Mutating a minibinder against an actinomycete effector-binding domain

The binder covers a mixed surface on an effector-binding domain-containing protein from Actinomycetes. Short helices, strands and loops form a patch rich in prolines and other nonpolar side chains, dotted with acidic groups. All structures and binding outcomes here are computed predictions, and none has been measured.

Target sequence: MPSIVDRPAQRYVAERATLGIEEFPRIADRIPPLIGTLAGHGIAPAAAPFFRYRVLHPGMRFTVEAGVPLDAGFTPAAPAFLDEVPAGKYVLETYVGAPDGLAAATEAVLAWGAAEGLTWDRTDLAGSEEWGGRLEVLRTNPLEVPDPAQWVTDLLFRLAG

Starting binder sequence: MIDFEKLLKSIEESRYIWSALYAFKMVRVLYERTDDPEDKKRLRELYEKAEERLEEVREEARR

Computed backbone of the complex, before any changes:
């Protein structure tokens, strides 16, 4: 059951790519190296890593970030950069299962929000959708939990306002 | 118009458990969106390759 939660702002380090759906694994490949770089500077992630979808483009293309939360000061080398997930009210749905079910879970949350009369933090421009806060938070470390049926992903969608 | 060459390359080049598993996500999304039977057949083949790649990545991670 989706819920509405208040979230504080969250700083993070990320890499960003604009890519078609066929190329998505390339941005997913950036999470372990980012965590490794932080570890080399003595910095642990402040929270679970995530994908942040900045823009959904026509033709199943995405401007998407692979992000690692942090609380410590850190100056990344390009192409990595610092940014912040904005504070605000978010719809939260916790999905348990392998990633191949995430698209259906996402569609269900968005349908739920529409049925509830909620307004997303989303701007439509030239056929693209720009989102203020749309995240898949990867709560489960796959090396620690080998059974994908037990994996936990939080889906977060920022509300307007 | 699914770009199967890019999809196969993405599967073969995924290096971590997350990226290998997200290849399954992408193949499933594409499978559900196409009505072309030949595309569906090719996607089933690529799903098998994504499974093989995931096992390879898991074996490498055990080191």
């Amino acid at each position: 059951m989706p819920s509405i939660v208040d979230r504080p702002a969250q700083r993070y380090v990320a890499e960003r790519a604009t890519l078609g759906i066929e190329e998505f694994p390339r941005i997913a490949d950036r999470i372990p190296p980012l965590i490794g770089t932080l570890a080399g500077h003595g910095i642990a992630p402040a929270a679970a890593p995530f994908f942040r979808y900045r823009v959904l483009h026509p033709g199943m293309r995405f401007t998407v970030e692979a992000g690692v939360p942090l609380d410590a000061g850190f100056t990344p080398a390009a192409p990595a950069f610092l940014d912040e997930v904005p504070a605000g009210k978010y719809v939260l749905e916790t999905y348990v299962g392998a990633p191949d079910g995430l698209a259906a879970a996402t569609e269900a949350v968005l349908a739920w929000g529409a049925a509830e009369g909620l307004t997303w933090d989303r701007t439509d421009l030239a056929g693209s959708e720009e989102w203020g806060g749309r995240l898949e938070v990867l709560r489960t470390n796959p090396l620690e939990v080998p059974d994908p049926a037990q994996w936990v992903t939080d889906l977060l969608f920022r509300l307007a306002g | 118009m699914i770009d199967f060459e890019k999809l196969l390359k993405s599967i073969e080049e995924s290096r971590y458990i997350w990226s290998a598993l997200y290849a399954f996500k992408m193949v499933r999304v594409l499978y559900e969106r196409t009505d072309d039977p030949e595309d569906k057949k090719r996607l089933r083949e690529l799903y098998e390759k994504a499974e093989e790649r995931l096992e390879e990545v898991r074996e490498e991670a055990r080191r």

The binder has 63 residues in three helices. Each candidate is built from, and compared with, the working design, meaning the best so far. Mutations are always in the binder, and the residues they touch are the target's.

Q: The first candidate has valine in place of Glu13, which grazes target Asp29, and tryptophan in place of Lys25, which lies against Pro99, Asp100 and Leu102 and forms a salt bridge with Glu136. Is this pair affinity-enhancing, affinity-reducing or affinity-neutral?

A: Strongly affinity-reducing, by prediction, and no reliable bound structure emerges. Tryptophan is bulky and cannot form the salt bridge, which is a plausible cause, though the valine may contribute.

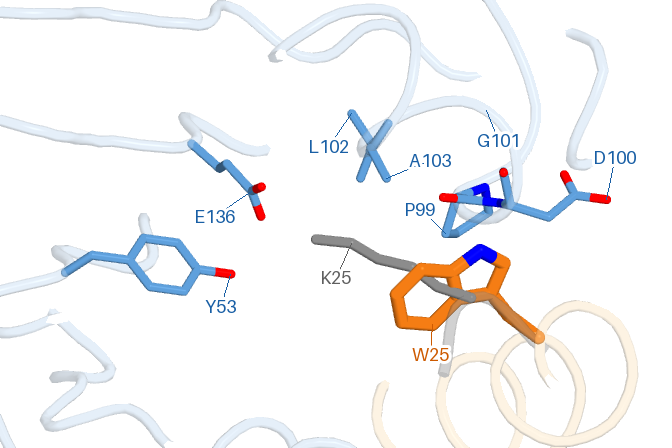
Tryptophan in place of Lys25 near target Pro99, Asp100, Leu102 and Glu136, with the old side chain gray, the new one orange and target residues blue. In every panel, a dashed line is a polar contact in that particular model; the text follows the consensus of the predictions, so the two can differ.

Q: Ser10, in the first helix, hydrogen-bonds to the backbone of target Glu22 and touches Pro25. In the third helix, Pro37 has no steady contact and Arg58 hydrogen-bonds to the backbone of Pro146. Does putting asparagine in place of Ser10, glutamate in place of Pro37 and phenylalanine in place of Arg58 reduce affinity?

A: Yes, it is predicted to, and the binder's placement becomes uncertain. Phenylalanine's side chain cannot donate a hydrogen bond, which may matter, but the three effects cannot be separated.

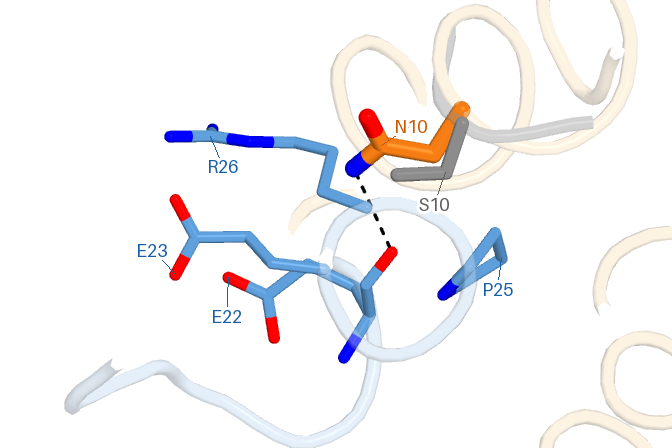
Asparagine in place of Ser10, with target Glu22, Glu23, Pro25 and Arg26.

Q: Could valine in place of Glu13, at the fringe of target Asp29, and lysine in place of Arg15, a loop residue whose backbone hydrogen-bonds to Asp29, weaken the interaction?

A: Yes, the prediction is weaker binding, with no dependable pose. The contacts do not explain this, since lysine keeps the same backbone and charge. Valine's poor fit to helices is one possibility.

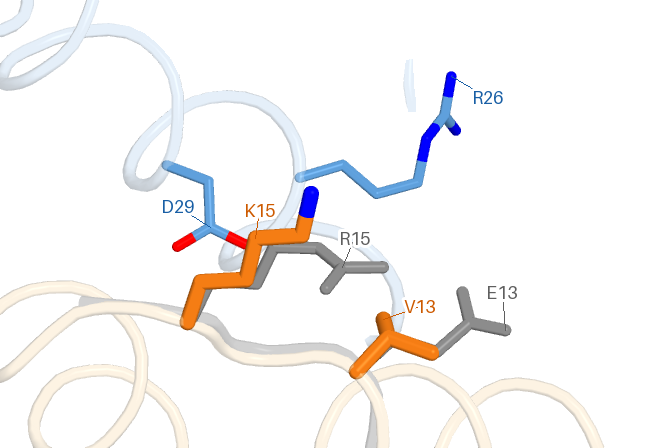
Lysine in place of Arg15 and valine in place of Glu13, with target Arg26 and Asp29.

Q: Leu7 rests against target Glu22. Ser19, in the second helix, nestles among Pro25, Ala28 and Asp29 and hydrogen-bonds to the last. Would glutamate in place of both Leu7 and Ser19 be worth keeping?

A: No, predicted binding declines sharply and the complex is ill-defined. Each new carboxylate would face an acidic target residue, and position 19 probably lacks room for a long side chain.

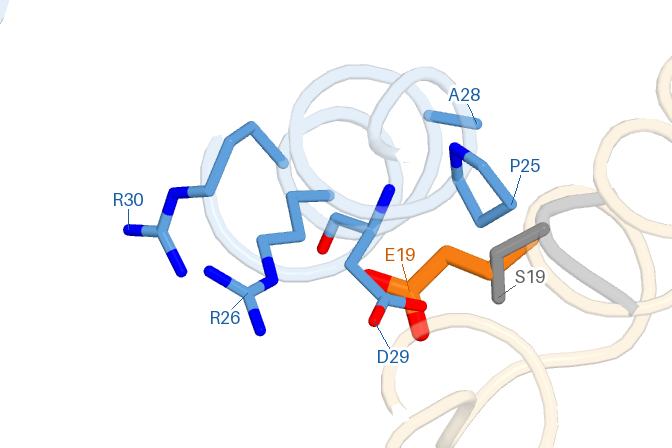
Glutamate in place of Ser19, laid onto the earlier design's pose, with target Pro25, Ala28 and Asp29.

Q: Ile2 only brushes target Glu22, whereas Tyr22 of the binder sits among Phe24, Phe51, Pro99, Leu102 and Leu138 and hydrogen-bonds to Glu136. Is my colleague right that phenylalanine in place of Ile2 with alanine in place of Tyr22 binds more poorly?

A: Yes, far more poorly in the prediction, which finds no convincing arrangement. Alanine would leave a nonpolar pocket empty and lose the hydrogen bond, making it the likelier culprit.

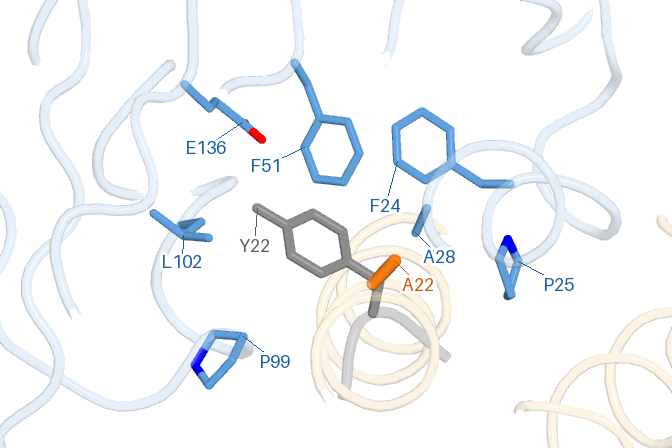
Alanine in place of Tyr22, with target Phe24, Phe51, Pro99, Leu102 and Glu136.

Q: The next candidate has lysine in place of Arg15 and aspartate in place of Ser19, where both old residues hydrogen-bond to target Asp29. It also has alanine in place of Leu21, which touches Pro99 and Trp151. Does this render the binder less effective?

A: Yes, it is expected to be much less effective, and its position is unresolved. An acid beside Asp29 again suggests repulsion, while alanine may be too short to reach leucine's partners.

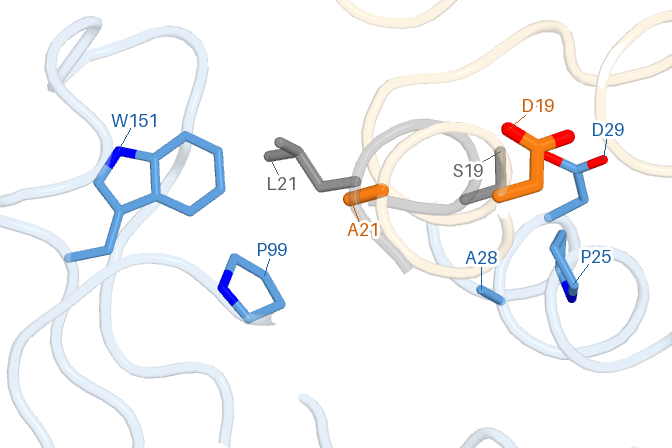
Aspartate in place of Ser19 and alanine in place of Leu21, laid onto the earlier design's pose, with target Pro25, Ala28, Asp29, Pro99 and Trp151.

Q: How would you categorise glutamine alone in place of Leu21, the neighbor of target Pro99 and Trp151: enhancing, reducing or neutral?

A: Affinity-enhancing, as computed, so it enters the working design. Glutamine keeps both contacts and reaches Pro148. Its longer, polar-tipped side chain may suit a partly exposed edge. The gain comes even though binder Tyr22 and Tyr47 lose their hydrogen bonds to the target and Lys25 leaves Leu102.

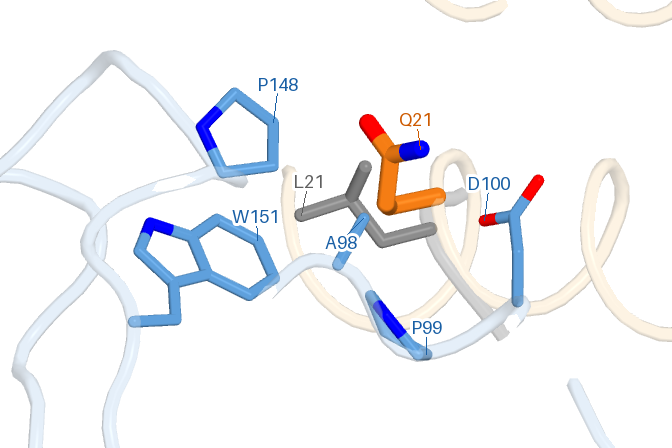
Glutamine in place of Leu21, with target Pro99, Pro148 and Trp151.

Q: Leu7 touches target Glu22, Trp18 spans Ile31, Pro32, Leu138, Pro142 and Trp151, and Gln21 meets Pro99, Pro148 and Trp151. Does glutamine in place of Leu7, with valine in place of Trp18 and tyrosine in place of Gln21, reduce affinity?

A: Yes, the modelled loss is large, and no trustworthy pose remains. Valine probably cannot cover tryptophan's broad nonpolar patch, and tyrosine may crowd its site. No single mutation can be blamed.

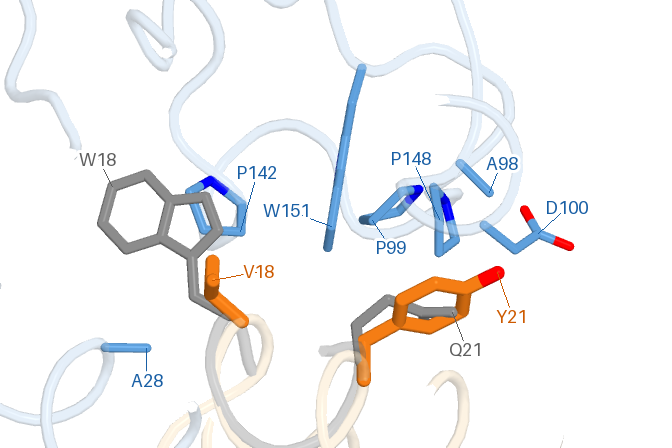
Tyrosine in place of Gln21 and valine in place of Trp18, with target Pro99, Pro142, Pro148 and Trp151.

Q: Arg15 hydrogen-bonds through its backbone to target Asp29, and Arg58 now only skims Pro146 and Pro148. Could lysine in place of Arg15 and tyrosine in place of Arg58 weaken the interaction?

A: Unlikely; they are predicted to strengthen it, and both are carried forward. Lys15 keeps the backbone bond and leans against Asp29. Tyr58 lies against Pro146 and hydrogen-bonds to its backbone. Elsewhere, binder Tyr22 regains its bond to Glu136, Tyr16 bonds to Asp29 and Ile17 reaches Leu143, while Lys25 slips off Asp100.

Aromatic rings sit well on proline, and tyrosine offers a hydroxyl that the earlier phenylalanine lacked, though neither was tried alone. Lys15 is evidently tolerated here, which casts suspicion on Val13 in their earlier pairing.

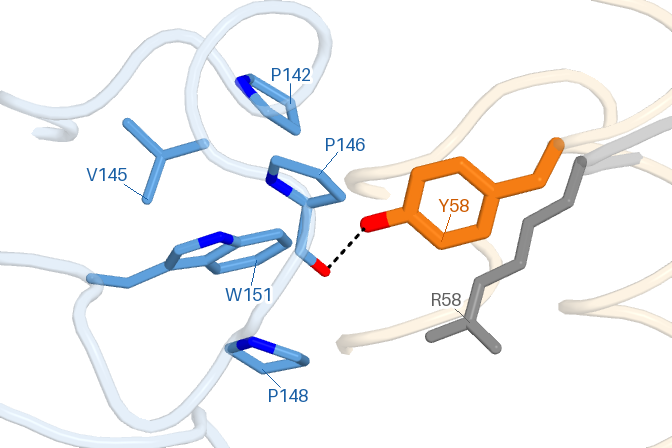
Tyrosine in place of Arg58, with target Pro142, Val145, Pro146 and Pro148.

Q: Lys6 touches target Glu23, Trp18 covers the patch around Pro32, Leu138 and Pro142, and Ser19 sits against Pro25, Ala28 and Asp29. Would histidine in place of Lys6, tyrosine in place of Trp18 and histidine in place of Ser19 be worth adopting?

A: No, computed binding falls steeply, and the binder has no settled placement. A ring at position 19 probably collides with the target helix, and tyrosine may cover less than tryptophan does.

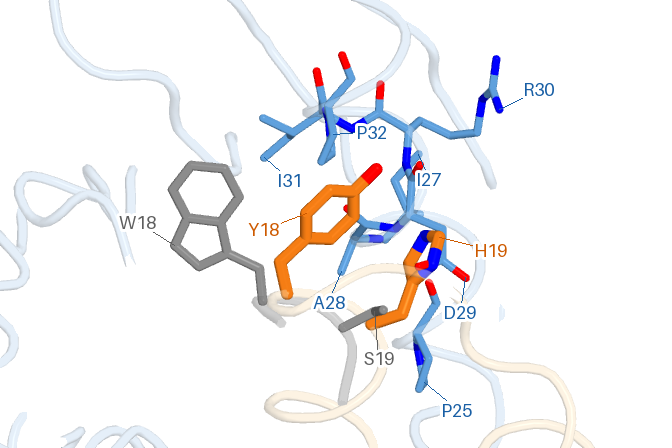
Tyrosine in place of Trp18 and histidine in place of Ser19, laid onto the earlier design's pose, with target Pro25, Ala28, Asp29, Ile31 and Pro32.

Q: Ile17 lies against target Pro142, Leu143 and Trp151. My colleague thinks leucine in place of Ile17 binds more poorly. Do you agree?

A: No, predicted binding is comparable, and the working design keeps isoleucine. Leucine holds Pro142 and Leu143 but loses Trp151, while binder Met26 loses target Phe24. Similar size and nonpolar character seem to suffice here.

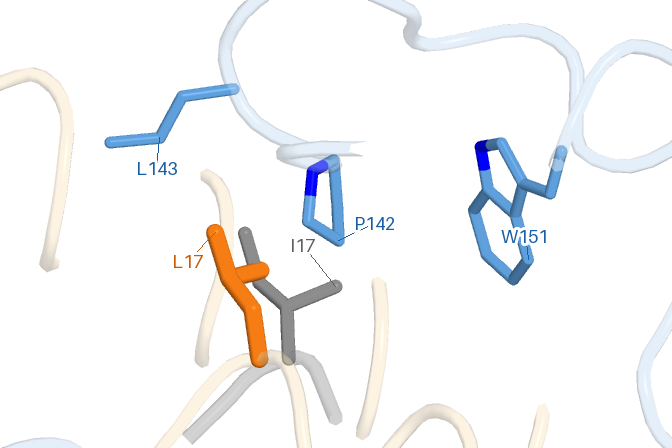
Leucine in place of Ile17, with target Pro142, Leu143 and Trp151.

Q: Ser10 bonds to the backbone of target Glu22 and touches Pro25, Ser19 meets Pro25, Ala28 and Asp29, and the binder's Phe24 hardly reaches Asp100. Does asparagine in place of Ser10, with glycine in place of Ser19 and lysine in place of Phe24, make the binder less effective?

A: No, it is predicted to be far more effective, and all three join the working design. Asn10 keeps serine's contacts, settles against Glu22 and Glu23 and hydrogen-bonds to Arg26. Gly19 bonds to Asp29 through its backbone, and Lys24 stays peripheral. Binder Lys6 gains a salt bridge with Glu23 and Lys25 returns to Asp100, although Lys9 nears the like-charged Arg26 and Lys15, Gln21 and Tyr22 each shed some contact.

Glycine may let the helices approach closely, and asparagine's amide suits its polar neighbors. Credit cannot be divided, especially as Asn10 also appeared in a weaker candidate.

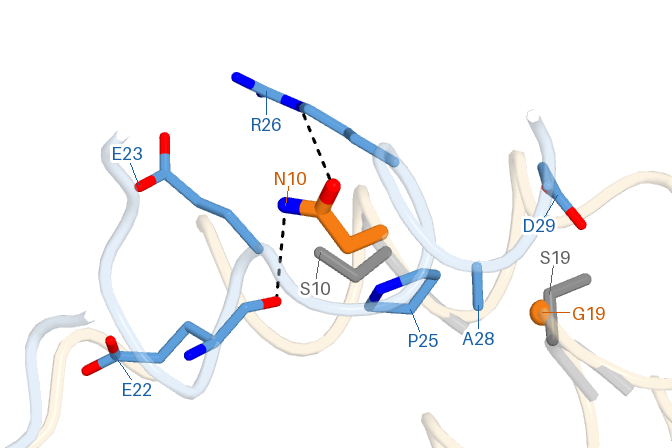
Asparagine in place of Ser10 and glycine in place of Ser19, with target Glu22, Glu23, Pro25, Arg26, Ala28 and Asp29.

Q: Lys6 now touches target Glu22 and forms a salt bridge with Glu23. Is leucine in place of Lys6 affinity-enhancing, affinity-reducing or affinity-neutral?

A: Affinity-neutral in the calculation, so lysine stays. Leucine touches both glutamates without the salt bridge, and binder Asn10 loses its bond to Glu22. Meanwhile binder Asp3 moves against Glu22 and Tyr58 bonds to the Pro146 backbone. The salt bridge may be worth little, or these shifts may offset its loss.

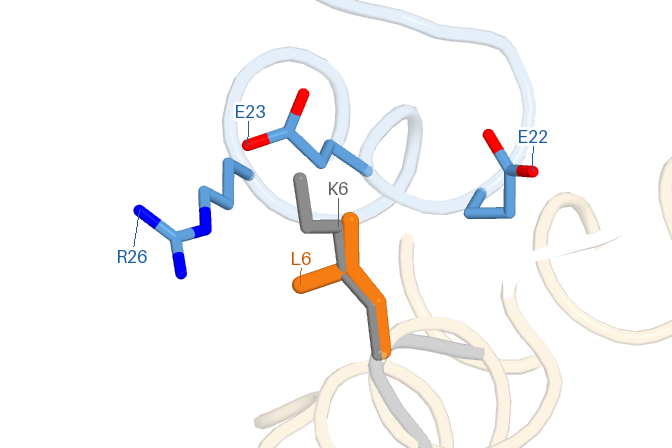
Leucine in place of Lys6, with target Glu22, Glu23 and Arg26.

Q: Gly19 bonds through its backbone to target Asp29, and Ala23 just grazes Pro25. Does asparagine in place of Gly19 with lysine in place of Ala23 reduce affinity?

A: Yes, greatly, according to a prediction that yields no credible complex. Both mutations add bulk to the helix face beside Pro25. Every candidate with something larger than serine at position 19 fares badly, which suggests crowding, though each carries other mutations.

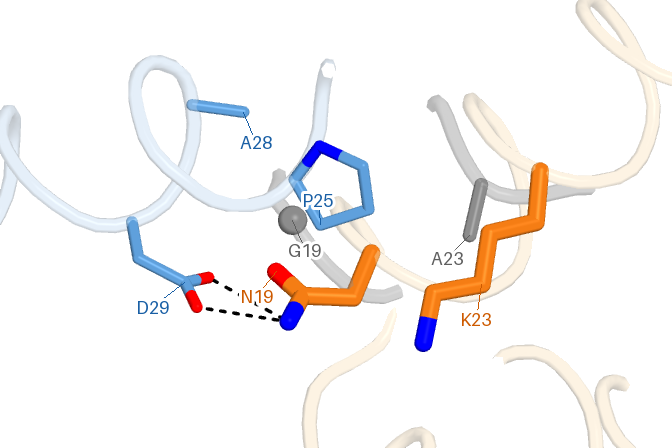
Asparagine in place of Gly19 and lysine in place of Ala23, with target Pro25, Ala28 and Asp29.

Q: Lys9 is near target Arg26, Lys25 touches Pro99 and Asp100 and pairs with Glu136, and Met26 rests against Ile21 and Phe24. Could glutamate in place of Lys9, with arginine in place of both Lys25 and Met26, weaken the interaction?

A: Yes, it is expected to weaken it considerably. Glu9 finds no lasting partner. Arg25 keeps lysine's contacts and adds Leu102, and the binder's new Arg26 keeps methionine's and hydrogen-bonds to target Tyr53. However, binder Asn10 and Gly19 lose their bonds to Glu22 and Asp29. Placing a charge against nonpolar residues may cost more than the new contacts return.

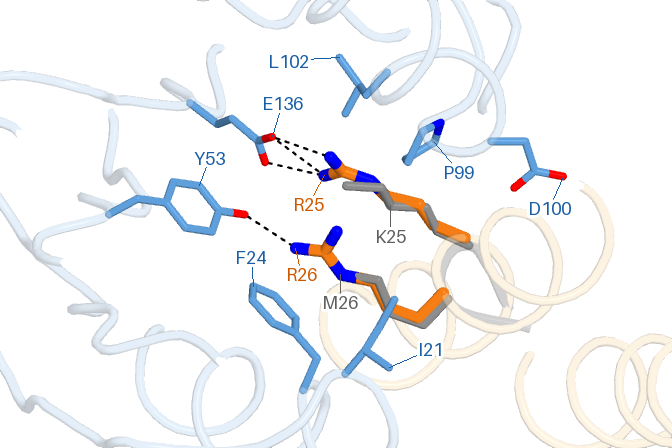
Arginine in place of Lys25 and Met26, with target Ile21, Phe24, Tyr53, Pro99, Asp100, Leu102 and Glu136.

Q: Lys9 is near target Arg26, Tyr16 covers Asp29, Pro32 and Pro33 and bonds through its backbone to Asp29, and Met26 touches Ile21 and Phe24. Would aspartate in place of Lys9, arginine in place of Tyr16 and tyrosine in place of Met26 be worth keeping?

A: No, modelled binding declines greatly. Asp9 makes no steady contact, Arg16 keeps tyrosine's partners, and Tyr26 adds Phe62 to methionine's. Binder Asp3 loses its bond to Glu22, Val29 leaves Ile21, and Tyr58 shifts its bond from Pro142 to Pro146. These contacts do not clearly explain so large a drop. This candidate and the previous one both put an acid at position 9 and a bulkier residue at 26, so either could be responsible.

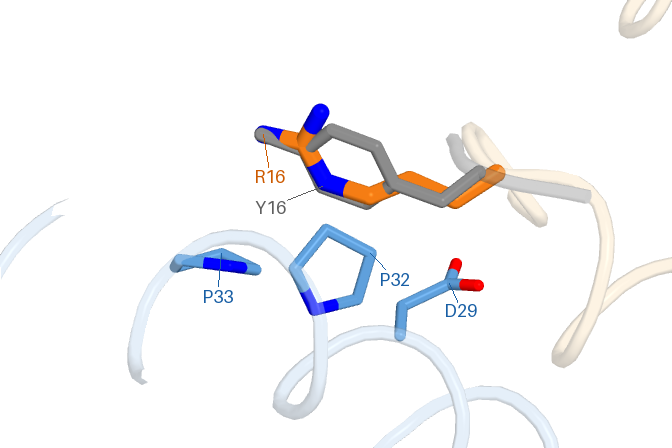
Arginine in place of Tyr16, with target Asp29, Pro32 and Pro33.

The best design overall carries Asn10, Lys15, Gly19, Gln21, Lys24 and Tyr58. It is predicted to bind far better than the starting binder, with a confidently modelled interface.

Final binder sequence: MIDFEKLLKNIEESKYIWGAQYAKKMVRVLYERTDDPEDKKRLRELYEKAEERLEEVYEEARR

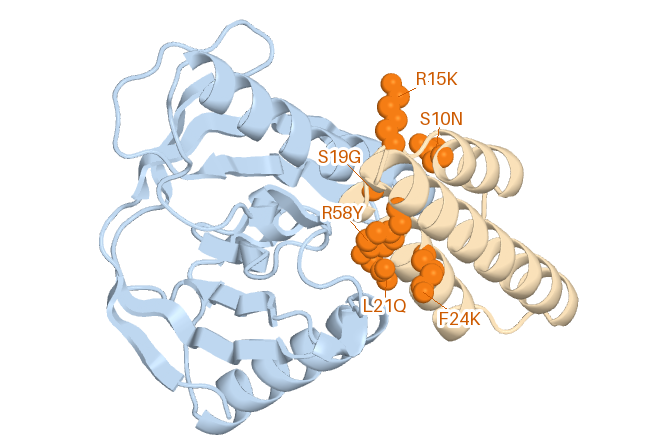
The whole final complex, with the target pale blue, the binder pale orange and side chains that differ from the start as orange spheres.

The predictions favor a binder whose second helix carries the interface. It keeps Trp18 against target Leu138, Pro142 and Trp151, Tyr22 in the pocket around Phe24, Phe51 and Leu102, and Lys25 paired with Glu136. Position 17 accepts isoleucine or leucine, position 21 prefers glutamine to leucine, and position 19 appears to need a tiny residue. Binder Met26, Val29 and Leu30 give nonpolar cover to target Ile21, while Arg28 pairs with Asp100. At the edges, the favored design has asparagine at 10 among polar groups and tyrosine at 58 beside the target's prolines, and position 6 takes lysine or leucine.

The predictions disfavor bulk or acid at 19, smaller side chains at 18 or 22, and candidates that replace Lys25 or Met26 or put an acid at 9. These cautions come from combined mutations, so they are less certain than the single-mutation results at positions 6, 17 and 21.